# Side-chain replacements in a minibinder against UPF0250 protein A3750_11780

The surface covered by this 66-residue minibinder spans the target's β-sheet, a polar loop between two strands, one side of a helix and both ends of the chain. The target is UPF0250 protein A3750_11780 from an unclassified Oleiphilus.

Target sequence: MADVPELEFPCHYPIKVICSNAPEVGEVVGAIVSEHAPGFDRDSIVAQESKNGNFVSLRISFQATDREQLDAMHKAITSVSHVKMVI

Starting binder: MKLSAKELKKLFYKIIKEAGYPPMPEEEWKDIDDFDDEDDGEEGLIKFYKKTMKKYLKYLKKLKNQ

Folding the sequences together gives this model.
Amino acid sequence: MADVPELEFPCHYPIKVICSNAPEVGEVVGAIVSEHAPGFDRDSIVAQESKNGNFVSLRISFQATDREQLDAMHKAITSVSHVKMVI
Amino acid sequence: MKLSAKELKKLFYKIIKEAGYPPMPEEEWKDIDDFDDEDDGEEGLIKFYKKTMKKYLKYLKKLKNQ
């Protein structure tokens, strides 16, 4: 049961995507975000490697428009084979 | 009972969805960007997921107290 205050849309929504360090993962995730989020700038994604370079963290911010968009985007991103976690 | 990395991933998604997708400030997640991935196998992922879920649950508790 969630006692957390409900989101008010539209809002600025940050997510962090943890992926295996594969060369194309940023483009795949960025395309998914662009598909679901109006006005998303793919060049705004910030990537950082883990300590030993085995993973990459993608920092992504977009305009969240409704709960259904968040549901669809989260599901789509977590379905990418190199994606380990979406926060 | 020990959950697999895959099971923990699904559990975390369920927690986020049931909480209503509260936005996470960058300050809460800075430490995750350069996490220690010395063990990049199943057990390493499990440790990482558990640490991350613990931070997320603490954040939810903060939101409930506002």

All structures and outcomes here come from computed predictions rather than measurements. Each mutant is compared with the reference, the best design up to that point.

## 1. Trp29 to Phe and Asp40 to Leu

Trp29, in the binder's second helix, rests on target Lys16 and Ile87, while loop residue Asp40 touches target Asn54 and Phe55. In this mutant, predicted binding is roughly preserved, and the reference stands. Phe29 keeps only Ile87, and Leu40 keeps both partners.

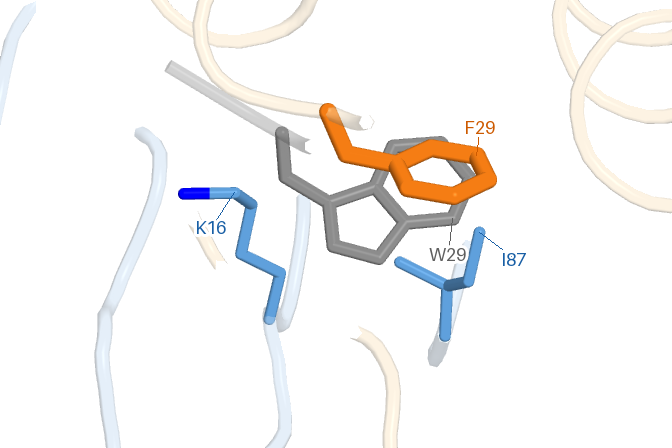
Trp29 to Phe beside target Lys16 and Ile87, with the old side chain gray, the new one orange and target residues blue. Throughout, dashed lines are the polar contacts of just the one model drawn; the description keeps to bonds found in a majority of the models.

## 2. Glu26 to Gln and Asp40 to Ser

Glu26, in the second helix, forms a salt bridge with target Arg59, and Asp40 lies against target Asn54 and Phe55. With both replacements, the binder about matches the reference in predicted binding, and neither is kept. Ser40 retains its neighbors. Gln26 hydrogen-bonds to target Lys16 and the Ile15 backbone, perhaps offsetting the lost salt bridge.

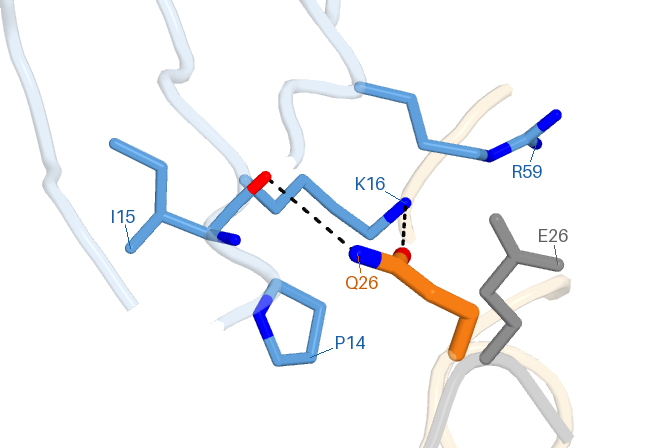
Glu26 to Gln with target Pro14, Ile15, Lys16 and Arg59.

## 3. Trp29 to Phe

Trp29, which touches target Lys16 and Ile87, now changes alone. The replacement improves predicted binding and is carried forward. Phe29 touches only Ile87, while binder Tyr13 and Lys17 gain polar contacts with target Asp71. The smaller ring may let the binder settle differently.

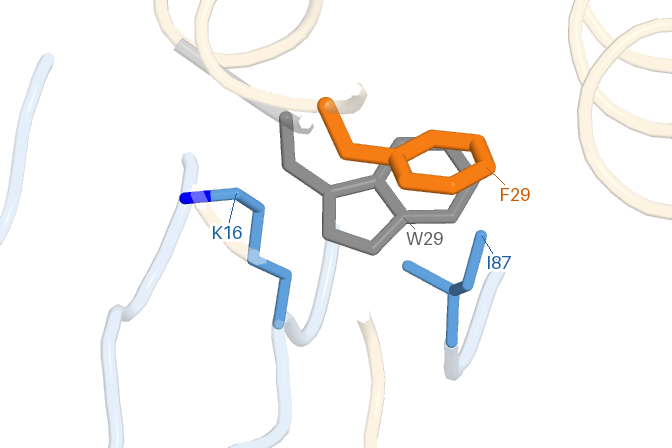
Trp29 to Phe near target Lys16 and Ile87.

## 4. Pro22 to Trp

Pro22, in the loop after the first helix, grazes target Tyr13. The model returns impaired binding. Trp22 lies along target Pro5, Glu6 and Leu7 and bonds to the Pro5 backbone, but binder Pro23 and Met24 lose contacts. Proline's stiffness may matter more than added surface.

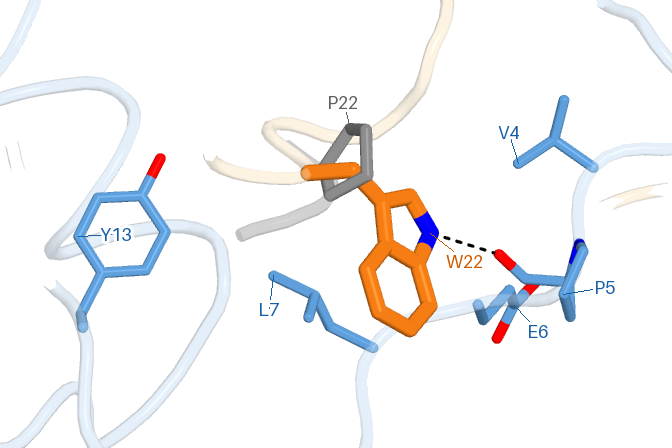
Pro22 to Trp with target Pro5, Glu6, Leu7 and Tyr13.

## 5. Phe48 to Leu

Phe48, in the third helix, touches target Ile18 and Met85. This mutant has enhanced predicted binding and becomes the reference. Leu48 keeps only Met85, while binder Thr52 reaches target Ile87, possibly because less bulk lets the helix sit closer.

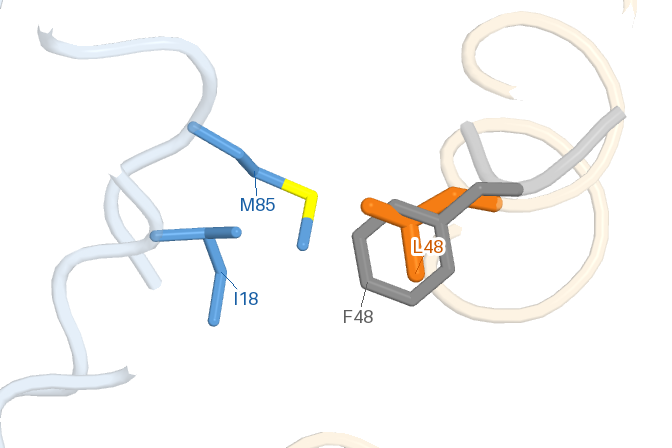
Phe48 to Leu beside target Ile18 and Met85.

## 6. Pro22 to Trp

In the new reference, Pro22 rests on target Val4. With tryptophan in place, the binder is predicted to underperform by a wide margin. Trp22 covers target Val4 through Leu7, but binder Met24 and Ile32 leave target Lys16, again suggesting a disturbed loop.

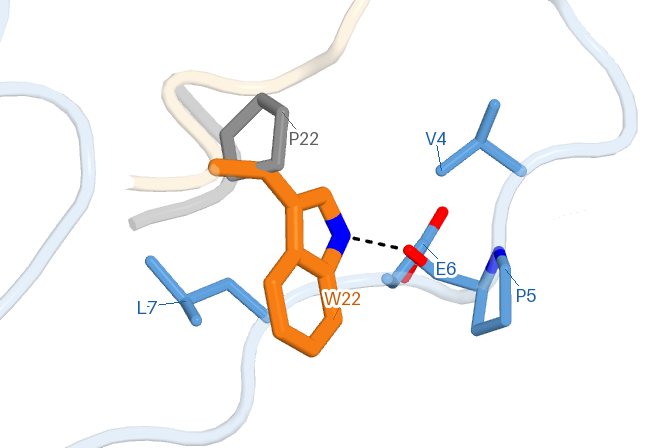
Pro22 to Trp along target Val4, Pro5, Glu6 and Leu7.

## 7. Asp40 to Leu

Asp40 sits against target Asn54 and Phe55. Introduced alone, leucine strongly impairs modelled binding. Its partners are unchanged, so local contacts do not explain the loss. In the first mutant, the benefit of Phe29 may have masked this cost.

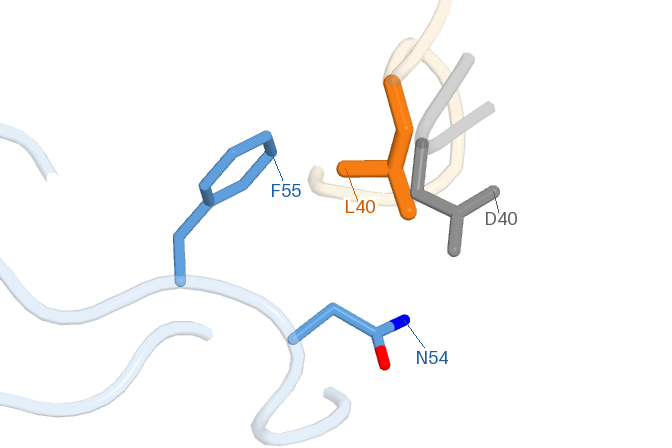
Asp40 to Leu beside target Asn54 and Phe55.

## 8. Glu26 to Arg

Glu26 now forms a salt bridge with target Lys16. The prediction for arginine is much weaker binding. The bridge disappears and Arg26 lies close to target Arg59, so charge repulsion is a likely cause.

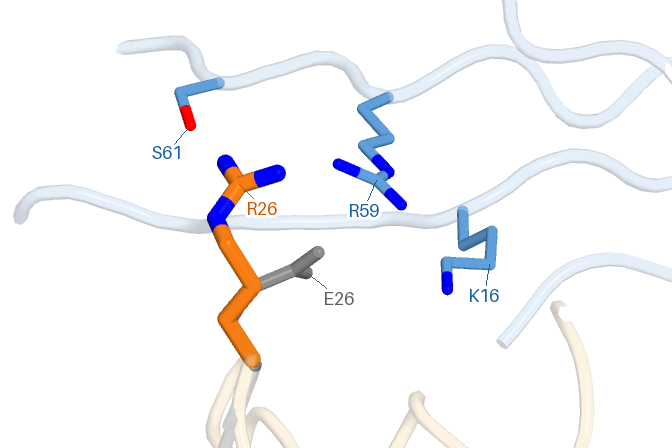
Glu26 to Arg with target Lys16, Arg59 and Ser61.

## 9. Phe12 to Leu and Glu26 to Tyr

Phe12, in the first helix, covers target Met85 and Ile87, and Glu26 pairs with target Lys16. Predicted binding is enhanced in this mutant, and both replacements are kept. Leu12 retains Met85. Tyr26 lies against target Pro14, Ile15, Lys16 and Arg59, hydrogen-bonding to Ser61 and the Ile15 and Ile60 backbones. Binder Met24 gains a backbone bond to target Pro14. A ring with a polar tip seems to suit this part of the sheet, although neither replacement is tested alone.

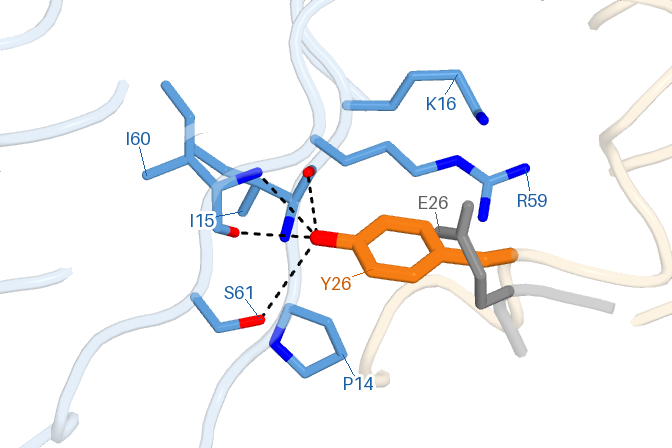
Glu26 to Tyr among target Pro14, Ile15, Lys16, Arg59, Ile60 and Ser61.

## 10. Tyr26 to Ile and Tyr49 to Trp

Tyr26 bridges two target strands, while Tyr49, in the third helix, touches target Met85 and bonds to the Lys84 backbone. With both replaced, predicted binding falls far below the reference. Ile26 hardly reaches target Arg59, and Trp49 keeps only Met85. The lost hydrogen bonds probably matter, but the cost cannot be divided between the sites.

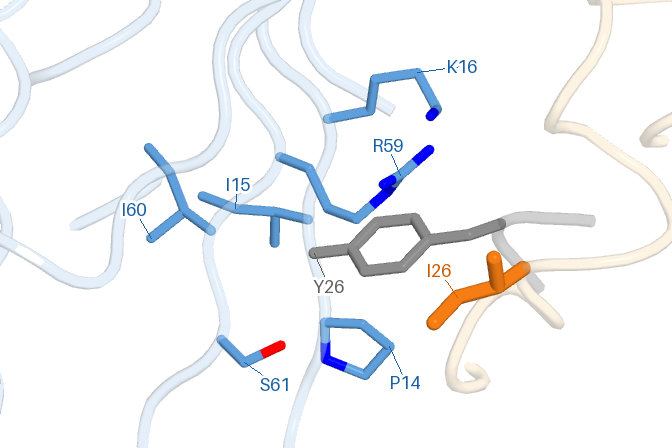
Tyr26 to Ile with target Pro14 to Lys16 and Arg59 to Ser61.

## 11. Tyr21 to Glu

Loop residue Tyr21 nestles among target Tyr13, Arg67, Leu70 and His74 and hydrogen-bonds to Asp71. Glutamate here severely impairs predicted binding. Glu21 forms a salt bridge with Arg67 but sits near the like-charged Asp71, and the binder shifts. One ion pair apparently cannot replace the ring's packing.

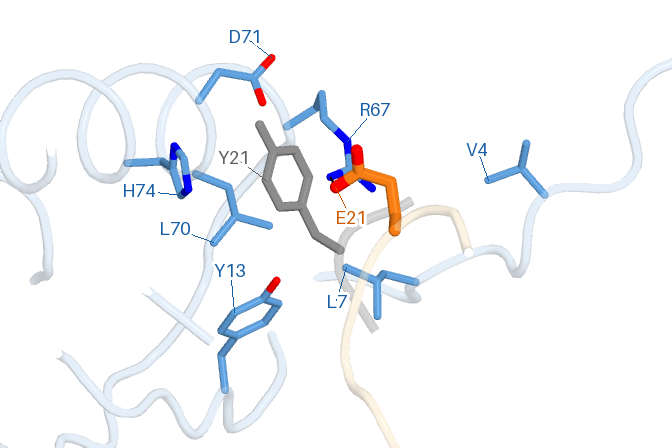
Tyr21 to Glu with target Tyr13, Arg67, Leu70, Asp71 and His74.

## 12. Lys9 to Leu and Asp40 to Asn

Lys9, in the first helix, bonds to the backbone of target Lys84, and Asp40 touches target Asn54 and Phe55. The model gives greatly impaired binding. Leu9 trades its hydrogen bond for contact with target Met85, while Asn40 adds a bond to Asn54. Either replacement could be responsible.

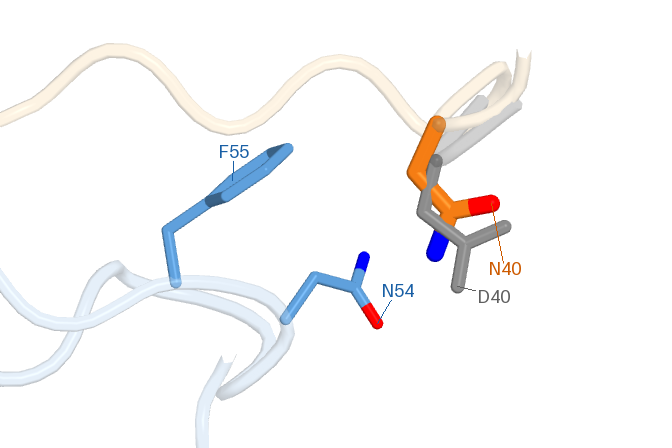
Asp40 to Asn beside target Asn54 and Phe55.

## 13. Lys9 to Asn

Lys9, with its bond to target Lys84, changes alone. The mutant's predicted binding is sharply diminished. Asn9 only brushes target Thr78 and Lys84, and is probably too short to make the bond.

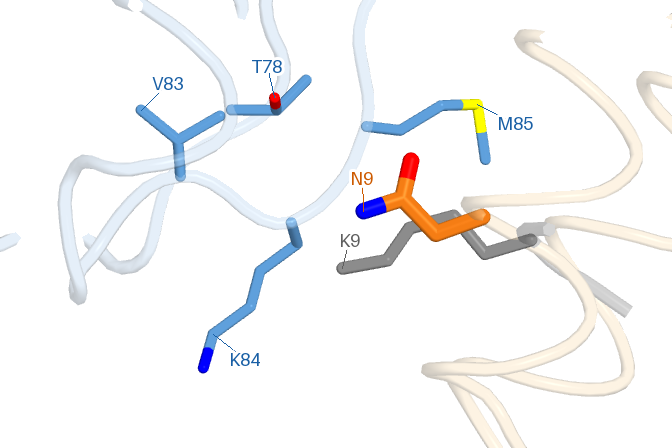
Lys9 to Asn near target Thr78, Val83, Lys84 and Met85.

## 14. Ile16 to Leu

Ile16, in the first helix, rests on target Ile87. With leucine in place, the binder falls well short of the reference in the prediction. Leu16 loses Ile87 and merely skims target His74 and Val86, while binder Lys9 and Met24 lose their bonds to the target backbone. The two side chains are isomers, so branching appears to matter.

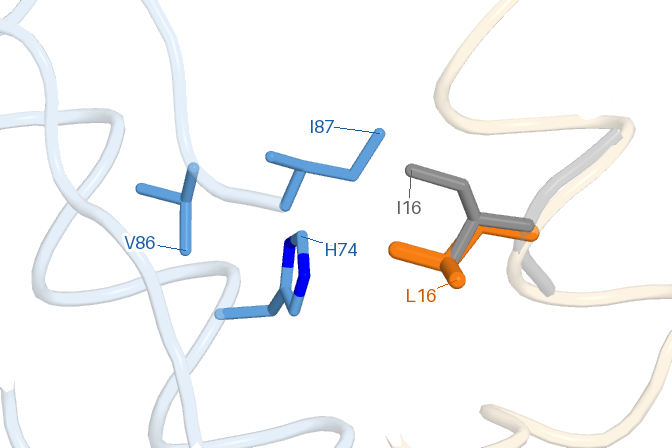
Ile16 to Leu near target His74, Val86 and Ile87.

## 15. Pro22 to Ser

Pro22 makes only glancing contact with target Tyr13. In this binder, serine greatly weakens predicted binding. Ser22 scarcely meets target Val4 and Pro5, and binder Met24 loses its bond to target Pro14. Small and large replacements both fare poorly, which suggests that proline shapes the loop.

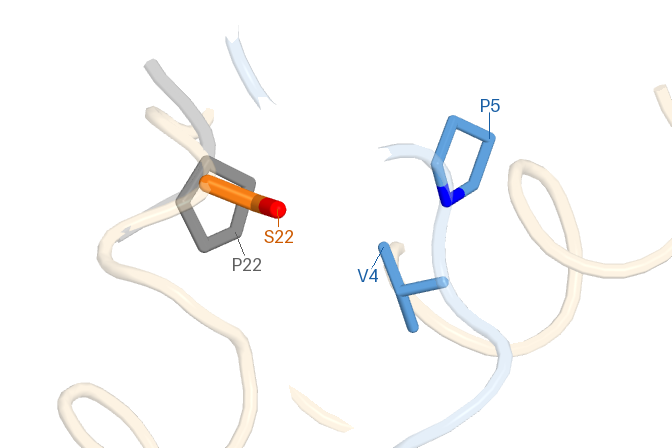
Pro22 to Ser near target Val4 and Pro5.

## 16. Lys9 to Leu

Lys9, bonded to the target Lys84 backbone, becomes leucine with Asp40 left intact. The computed result is much poorer binding. Leu9 touches target Met85, but its side chain cannot donate a hydrogen bond. This replacement alone could account for the loss in mutant 12.

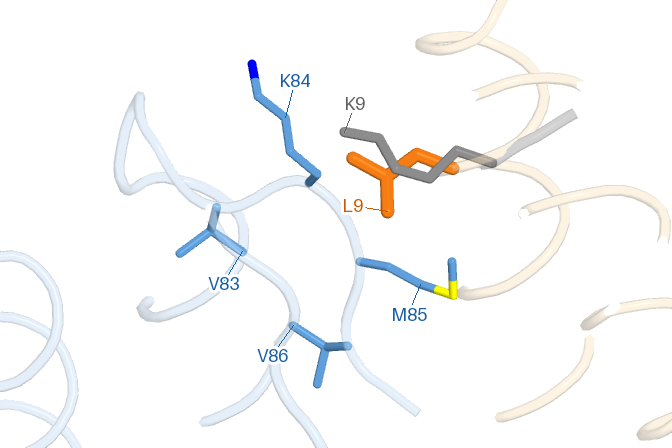
Lys9 to Leu with target Val83, Lys84, Met85 and Val86.

## 17. Lys30 to Arg

Lys30, in the second helix, lies just within reach of target Arg59. Predicted binding is heavily diminished in this mutant. The Arg30 backbone bonds to target Lys16, and the contacts offer no clear explanation for the drop.

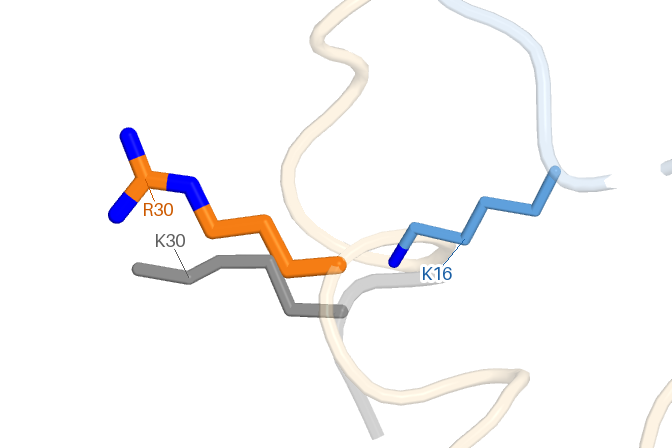
Lys30 to Arg near target Lys16, with the old binder laid onto the new pose.

## The resulting design

The best design is mutant 9, which carries Phe12 to Leu, Glu26 to Tyr, Trp29 to Phe and Phe48 to Leu. Its predicted binding is far better than that of the starting binder, and its interface is modelled with confidence.

Final binder: MKLSAKELKKLLYKIIKEAGYPPMPYEEFKDIDDFDDEDDGEEGLIKLYKKTMKKYLKYLKKLKNQ

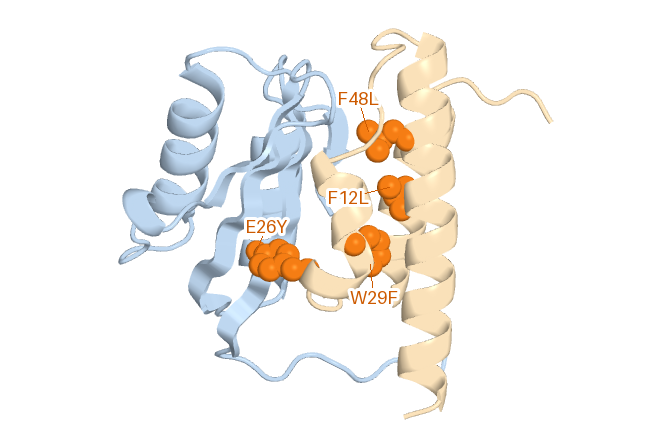
The final complex, with the target pale blue, the binder pale orange and the side chains that differ from the start as orange spheres.

## What this target wants from a binder

The predictions favor tyrosines that both pack and hydrogen-bond: binder Tyr21 against the target helix and, on evidence from paired replacements, Tyr26 on the sheet and Tyr49 at the last strand. Near the target's C-terminus they favor a long hydrogen-bond donor at binder position 9, isoleucine at 16 and leucine rather than phenylalanine at 48. Phenylalanine is preferred to tryptophan at 29. Binder Asp33 pairs with target Lys16 and Arg59, and binder Phe35 and Asp37 hold the target loop from Ser50 to Asn54, though none of these three is varied.

The predictions disfavor a positive charge at binder position 26, an acid at 21, leucine at 40 and the loss of proline at 22. Even the conservative replacements Ile16 to Leu and Lys30 to Arg are costly in the model, and extra contacts at one residue do not guarantee a better predicted interface.